Interviewer: The target is an OmpA-like domain-containing protein from Gammaproteobacteria, possibly just one domain of it: MLKHIFKTACLLLALTTLSASMSLGQLNYKQARMLKQEGFSLTSEGWSLGLPEKLLFGFDQAEIQAHNQQALQQLSSKLLKYKLDKVKIIGHSDNVGDLTYNLKLSGERAENVAQIFMQQGFRPNHLQVIPRGAEQPLVPNTSPENRAMNQRVNVVIVP

The starting design is an 87-residue minibinder: MIDRETDRLIREFIDELLSSSSFSEIVRRARSFKKKVRKLLERNGVDLRERVPSIMKRFLEELRERGLPPEESAAYYQLLYQALPSD

Folding the sequences together gives this model.
């Protein structure tokens, strides 16, 4: 009995020290650990999850595929559970084709993600939808593969 | 020998990806893959961060050998690229 209580206390102490070391980005350890488990990484913009458009939307569509709707619903509900109720949703495109059209499509895609977050309980004034078009490429737009990588939606946590 | 085991882990990960239906499943599988590769590399005294470029190159090559279109390969590449260097 005493050894089990001591081992439990040691595990709790280790978790609290890990929490202090993981407070990067102005989040507590539980929040940061949950975000890492959901695929977020800490960037210069904060905790960000990049979602490739090819996996999230149909070809040349702003509608989100059904399995990904469920995944976004679960993600947004978990964010609220961890008291992360403010996000930026940023739409990005490649640099090929009509740049005005690309800006509009990237904005519509980001808006459709935001609508799922609102349906799960995010307040509209806690969501910032940002259409970036081709302004912030992740990689140079020099190959079809690189251009596909630039077609993405980022969900960025606002502490 | 470490390269052969890394390639096996990459191929297993790709099998899991191709059977996945949502981005959240893919993300979870990428993190599991990262843990497996890190454990293999650390047993051999190698830091995962040093091998990220070669792992990403081999991953893309394996996707291409499976006949995946470039856009689908790039999407999986992006998700793994986000997962490997984090932490």
């Amino acid at each position: 009995m005493l050894k089990h209580i001591f081992k439990t206390a040691c595990l709790l102490l280790a978790l609290t020290t890990l929490s202090a070391s993981m407070s990067l980005g102005q989040l507590n350890y539980k929040q940061a650990r949950m975000l890492k488990q959901e695929g977020f990484s800490l960037t210069s913009e904060g905790w960000s999850l990049g979602l490739p458009e090819k996996l999230l939307f149909g070809f040349d569509q702003a509608e989100i595929q059904a399995h990904n709707q469920q995944a976004l619903q679960q993600l947004s509900s978990k964010l609220l559970k961890y008291k992360l109720d403010k996000v930026k949703i940023i739409g990005h495109s490649d640099n090929v084709g009509d740049l005005t059209y690309n800006l509009k499509l990237s904005g519509e895609r980001a808006e459709n993600v935001a609508q799922i977050f609102m349906q799960q309980g995010f307040r509209p004034n806690h969501l910032q939808v940002i259409p970036r078009g081709a302004e912030q490429p992740l990689v140079p737009n020099t190959s079809p593969e690189n251009r596909a990588m630039n077609q993405r939606v980022n969900v960025v946590i606002v502490p | 020998m470490i390269d052969r085991e890394t390639d096996r882990l990459i191929r297993e990960f790709i099998d899991e990806l191709l059977s996945s239906s949502s981005f959240s499943e893919i993300v979870r599988r990428a993190r599991s893959f990262k843990k497996k590769v890190r454990k293999l590399l650390e047993r051999n005294g190698v830091d995962l961060r040093e091998r990220v470029p070669s792992i990403m190159k081999r991953f893309l090559e394996e996707l291409r050998e499976r006949g995946l279109p470039p856009e689908e390969s790039a999407a999986y590449y992006q998700l793994l690229y986000q997962a490997l260097p984090s932490d």

Where do they meet?

Designer: Binder Phe23 sits among target Leu51, Leu56, Asn68, Ala71 and Leu72. The binder's fourth helix runs across target Gly50, Pro52, Leu55 and Met149, with Glu145 nearby. All structures and binding outcomes here are computed, not measured.

Interviewer: Take V27I. Val27, in the binder's second helix, grazes target Gln37, Glu38 and Gly39.

Designer: Predicted affinity rises, and this candidate becomes the reference. Ile27 also brushes target Leu49, so its extra carbon may fill a little spare room.

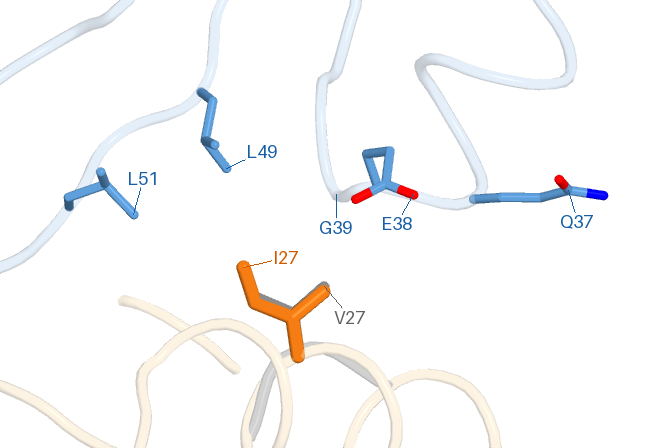
V27I near target Gln37, Glu38, Gly39 and Leu49, with the old side chain gray, the new one orange and target residues blue. In every panel, a dashed line is a polar contact in that particular model; a bond that most other predictions lack is treated as absent in the text.

Interviewer: What about S21K+A74G? Loop residue Ser21 touches target His67, and Ala74, in the fourth helix, meets target Glu145.

Designer: A predicted gain, and both are carried forward. Lys21 keeps the His67 contact, while Gly74 only skims target Glu145, Ala148 and Met149. Binder Glu71 now reaches target Lys54, and binder Tyr81 reaches target Leu138. Removing a methyl may let the helix settle differently, but neither substitution is tested alone.

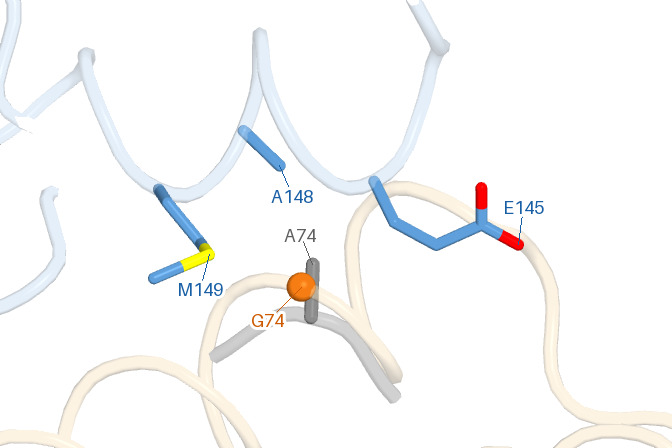
A74G beside target Glu145, Ala148 and Met149.

Interviewer: And L79A? Leu79, in the fourth helix, rests against target Pro52 and Leu55.

Designer: The calculation disfavors it. Ala79 hardly reaches Pro52, and binder Ala75 loses contact with target Pro52 and Lys54. Alanine is probably too short to cover this hydrophobic patch.

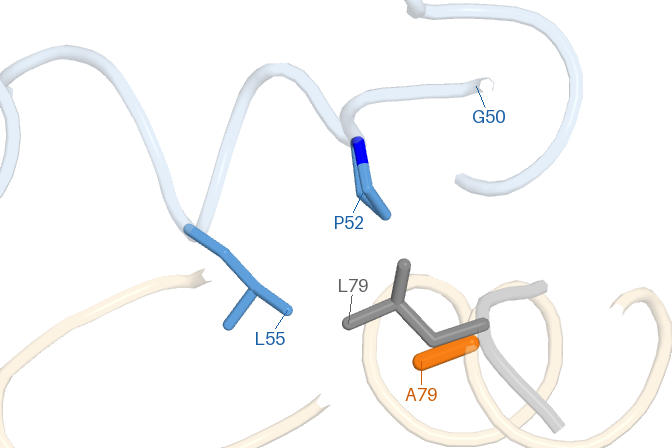
L79A with target Gly50, Pro52 and Leu55.

Interviewer: A75L changes the residue one turn earlier, which lies against target Pro52, Lys54 and Leu55.

Designer: Predicted affinity falls sharply. Leu75 touches the same residues, while binder Leu79 loses target Leu55 and binder Phe23 gains it. I infer that space is tight and the bulk shifts the helix.

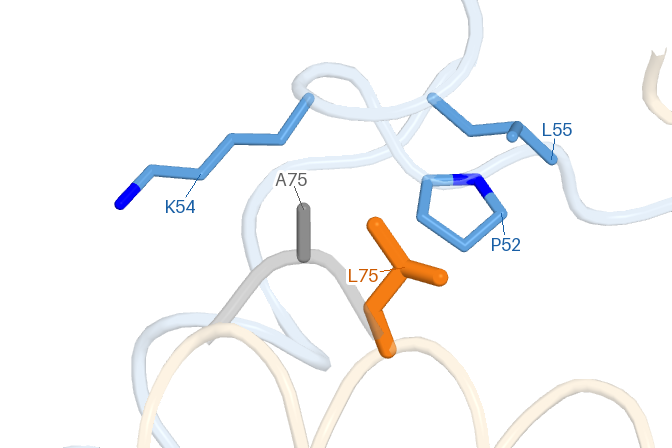
A75L with target Pro52, Lys54 and Leu55.

Interviewer: How does L60I+L79K fare? Leu60, in the third helix, skims target Glu145, and Leu79 covers target Pro52 and Leu55.

Designer: It brings a large predicted loss. The model cannot place the binder reliably, so there are no contacts to read. Burying a charge on that hydrophobic patch would plausibly be costly, though Ile60 may contribute.

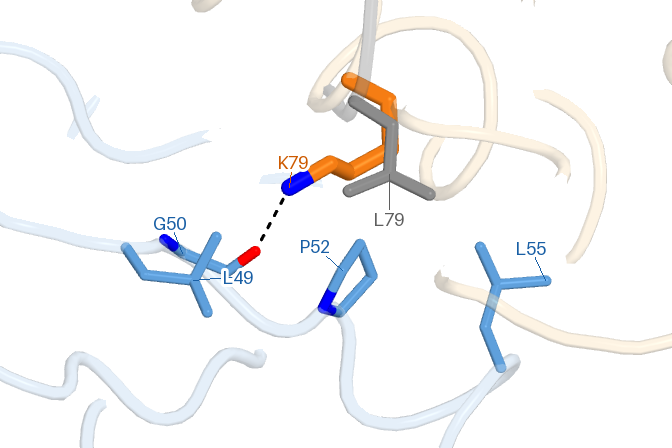
L79K with target Leu49, Gly50, Pro52 and Leu55.

Interviewer: Consider K57E+Q78L+S86N. Lys57, in the third helix, has no lasting target contact. Gln78, in the fourth, meets target Pro52 and Met149, and Ser86, in the tail, grazes target Ser41.

Designer: Predicted affinity is higher, making this the new reference. Leu78 keeps both partners and adds target Arg152, while Glu57 and Asn86 show no change in contacts. Leucine plausibly suits proline and methionine better than a polar amide does, but the gain belongs to the set.

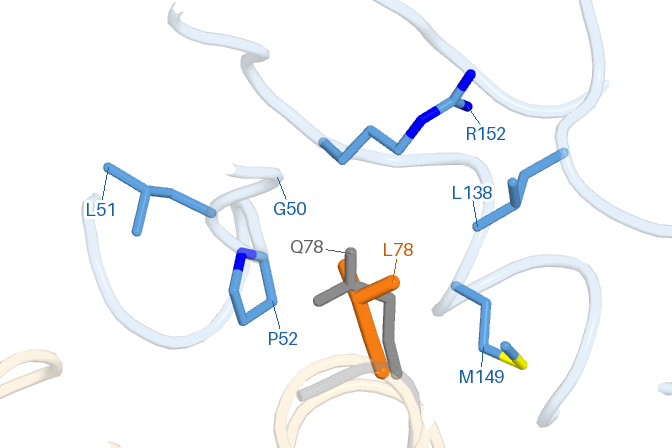
Q78L among target Pro52, Leu138, Met149 and Arg152.

Interviewer: What of P69D+Y81L? Pro69, in the loop before the fourth helix, makes no regular target contact, and Tyr81 leans on target Met149.

Designer: The pair is strongly disfavored by the calculation. Asp69 brushes target Lys54, binder Glu72 loses its contact with that lysine, and Leu81 scarcely reaches Met149. Losing either the proline's rigidity or the aromatic ring could matter.

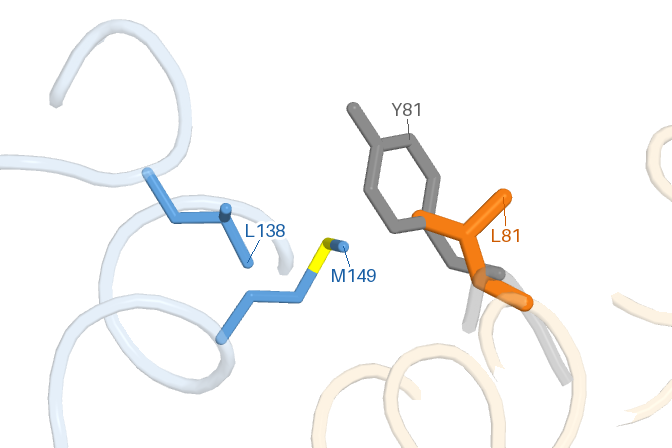
Y81L beside target Leu138 and Met149.

Interviewer: Y81L also appears in S22D+V52I+Y81L. Loop residue Ser22 touches target His67, and Val52, in the third helix, is off the interface.

Designer: Predicted affinity is about level, so the reference stays. Asp22 adds target Ala71, binder Lys21 loses target His67, Ile52 stays clear, and Leu81 again just grazes Met149. Y81L seems tolerable here, which casts suspicion on P69D in the previous candidate, unless these companions compensate.

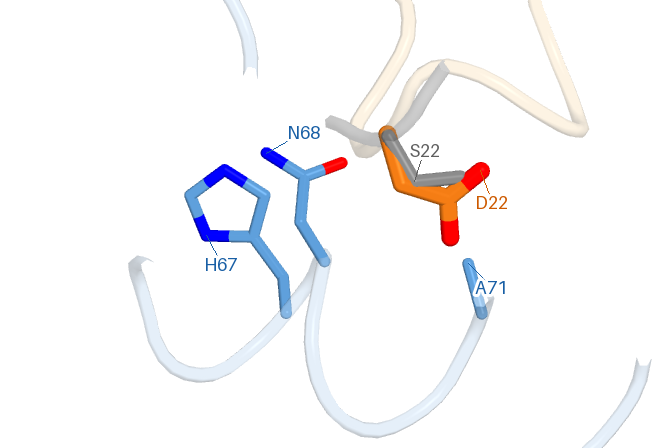
S22D near target His67, Asn68 and Ala71.

Interviewer: And P85V, in the binder's tail, where the proline has no persistent partner?

Designer: The calculation is indifferent. Val85 finds no partner either, which probably explains it.

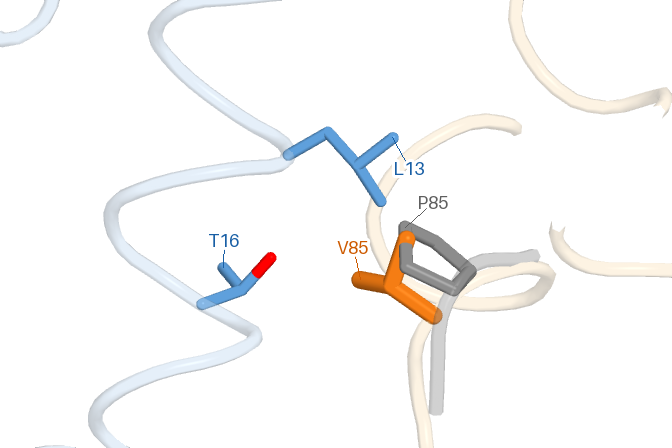
P85V with target Leu13 and Thr16, the old binder laid onto the new pose.

Interviewer: S73A alters a fourth-helix serine that lightly touches target Glu145.

Designer: There is no real predicted change. Ala73 touches it just as lightly, so the hydroxyl appears dispensable. A backbone hydrogen bond forms between binder Asp87 and target Lys36, without evident benefit.

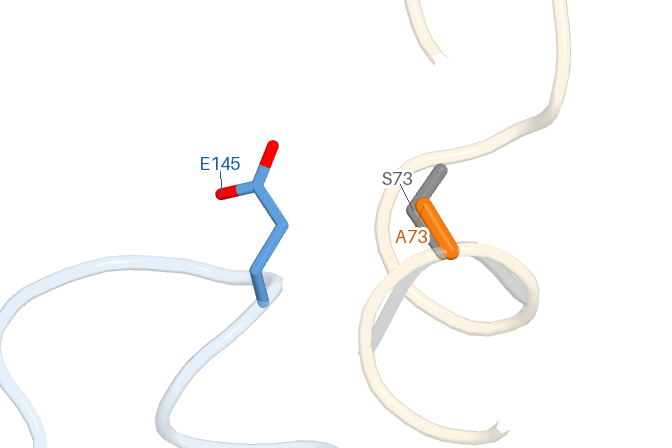
S73A beside target Glu145.

Interviewer: What happens with Y77L? Tyr77, in the same helix, lies against target Met149.

Designer: Predicted affinity holds steady. Leu77 meets both Met149 and target Glu145, while binder Glu72 and Leu79 lose target Lys54 and Leu55, respectively. The ring looks unnecessary.

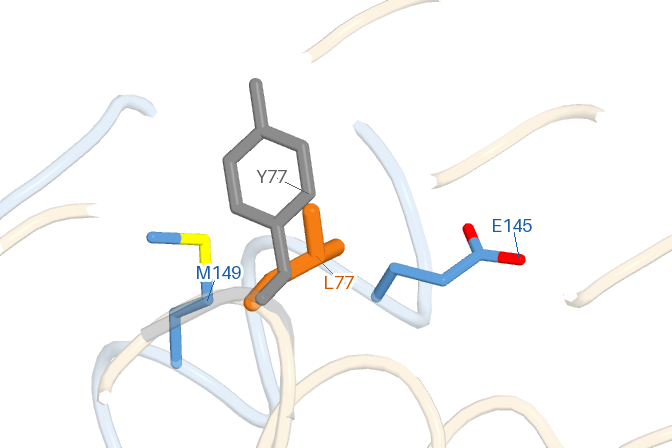
Y77L with target Glu145 and Met149.

Interviewer: Take V52I+E71S+P85V. Of the old residues, only Glu71, early in the fourth helix, touches the target, at Lys54.

Designer: The calculation sees neither gain nor loss. Ser71 still meets Lys54, Val85 brushes target Ser41, and Ile52 stays clear. Binder Asn86 and Asp87 form hydrogen bonds with target Lys36, which seem to add little, perhaps because the tail is mobile.

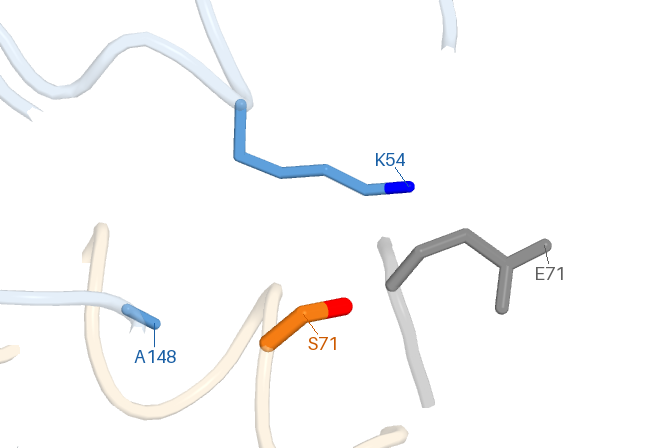
E71S near target Lys54 and Ala148.

Interviewer: And S22D+K35D+L68V? Ser22 contacts target His67, while Lys35, in the second helix, and loop residue Leu68 have no stable target partners.

Designer: This comes out even with the reference in the prediction. Asp22 again adds target Ala71, and the other two stay off the interface. Binder Leu79 loses target Leu55, so that particular contact can apparently lapse at little cost.

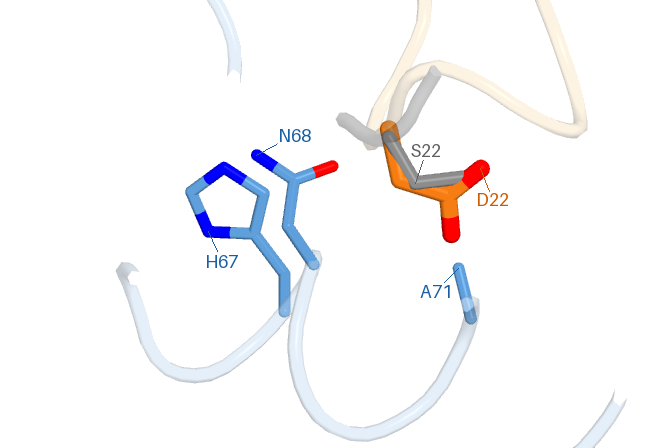
S22D with target His67, Asn68 and Ala71.

Interviewer: What about Q82L? Gln82, late in the fourth helix, lies against target Gly50 and hydrogen-bonds to its backbone.

Designer: Predicted affinity falls steeply. Leu82 still touches Gly50, but its side chain cannot hydrogen-bond. That likely leaves a backbone group on the target's strand unsatisfied, and a new contact between binder Ile26 and target Leu55 does not make up for it.

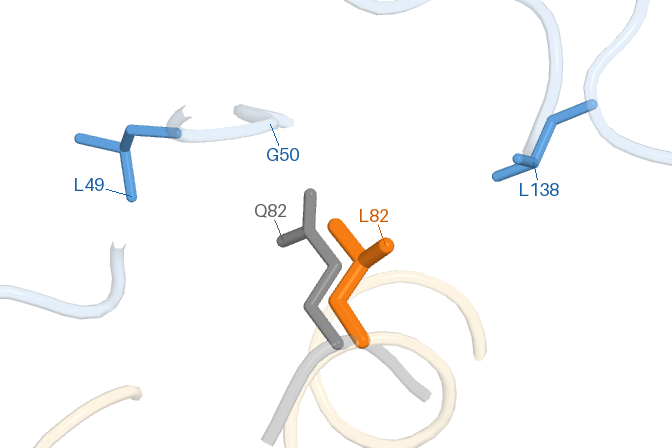
Q82L with target Leu49, Gly50 and Leu138.

Interviewer: Consider I27Q+Y81L+D87P. Ile27 skims target Gln37, Glu38, Gly39 and Leu49, Tyr81 meets target Met149, and terminal Asp87 grazes target Lys36.

Designer: The predicted loss is large. Gln27 hydrogen-bonds to the Glu38 backbone, but binder Arg31 loses its bond to the Lys36 backbone, and binder Tyr76 leaves target Leu55. Leu81 hardly reaches Met149, and Pro87 has no steady partner. Position 27 may prefer a hydrophobic residue, though this candidate cannot isolate that.

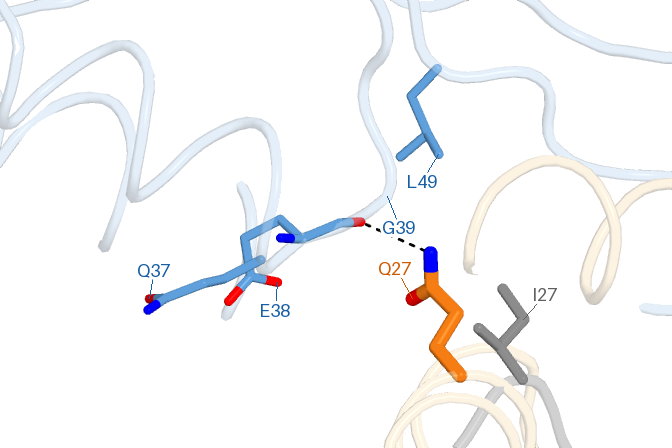
I27Q near target Gln37, Glu38, Gly39 and Leu49.

Interviewer: How about F23R+R64H+L78Y? Phe23 occupies its leucine-rich pocket, with a backbone hydrogen bond to target Asn68. Arg64, in the third helix, forms a salt bridge with target Glu145, and Leu78 meets target Pro52, Met149 and Arg152.

Designer: Predicted affinity is far lower, and no trustworthy binding arrangement emerges. A charge in the pocket, a weakened salt bridge or crowding by tyrosine could each be responsible.

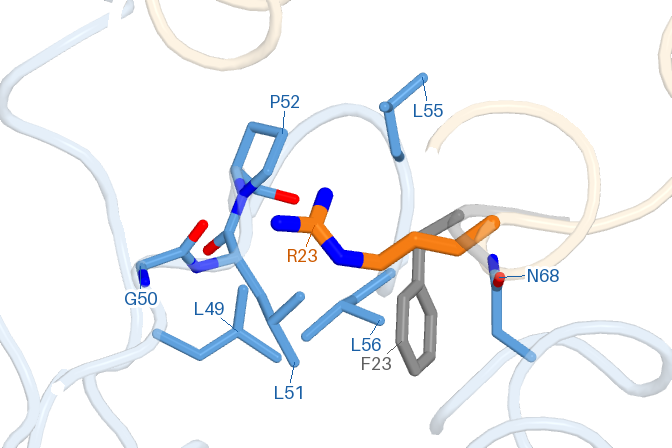
F23R with target Leu51, Leu55, Leu56 and Asn68, the variant laid onto the earlier design's pose.

Interviewer: And R31N+E71D+Y77A? Arg31, in the second helix, hydrogen-bonds to the target's Lys36 backbone and touches Gln37. Glu71 meets target Lys54, and Tyr77 meets target Met149.

Designer: Predicted affinity is essentially unchanged. Asn31 bonds to the Gln37 backbone instead, Asp71 forms a salt bridge with Lys54, and even Ala77 reaches Met149. These positions look permissive, although offsetting effects are possible.

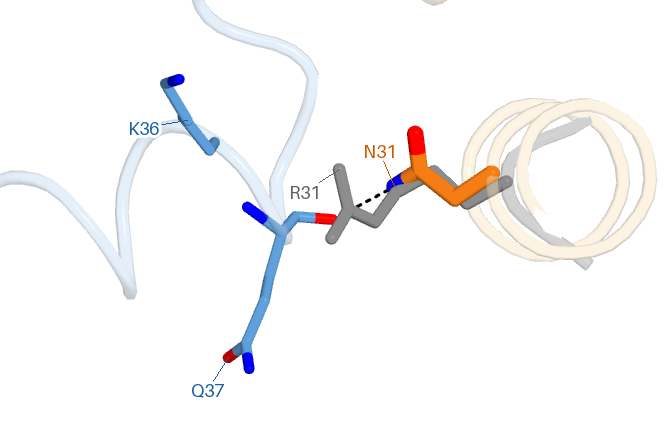
R31N beside target Lys36 and Gln37.

Interviewer: What does E71S do alone, given that Glu71 rests against target Lys54?

Designer: It is neutral in the calculation. Ser71 keeps the contact, suggesting that a negative charge is not needed there.

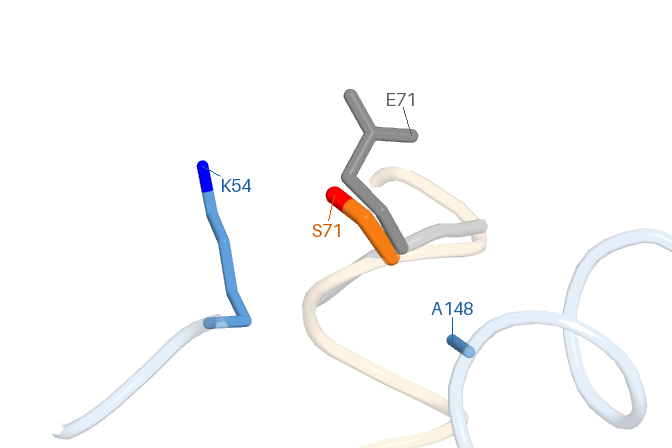
E71S with target Lys54 and Ala148.

Interviewer: Which design is best overall?

Designer: The one carrying S21K+V27I+K57E+A74G+Q78L+S86N, with a confidently modelled interface and predicted affinity far above the start: MIDRETDRLIREFIDELLSSKSFSEIIRRARSFKKKVRKLLERNGVDLRERVPSIMERFLEELRERGLPPEESGAYYLLLYQALPND

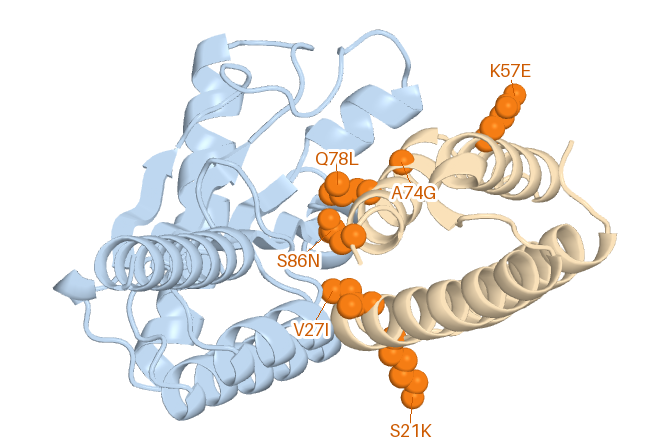
The final complex, with the target pale blue, the binder pale orange and side chains that differ from the start as orange spheres.

Interviewer: So what does this target want from a binder?

Designer: The predictions favor a close hydrophobic fit over target Pro52 and Leu55, with a small alanine at binder position 75 and a larger leucine at 79. They also favor Gln82, which bonds to the target's Gly50 backbone, and isoleucine over valine at 27. Binder Gly74 and Leu78, facing target Met149, belong to favored combinations. Binder Phe23 in its pocket and Arg64 opposite target Glu145 look worth keeping, though neither is tested alone.

Binder positions 71, 73, 77 and 85 tolerate the replacements tried, and extra hydrogen bonds from the tail bring no predicted gain. The calculations argue against bulk at 75, shortening 79 and losing the hydrogen bond at 82, and, less certainly, against charges at 23 or 79 and replacing Pro69.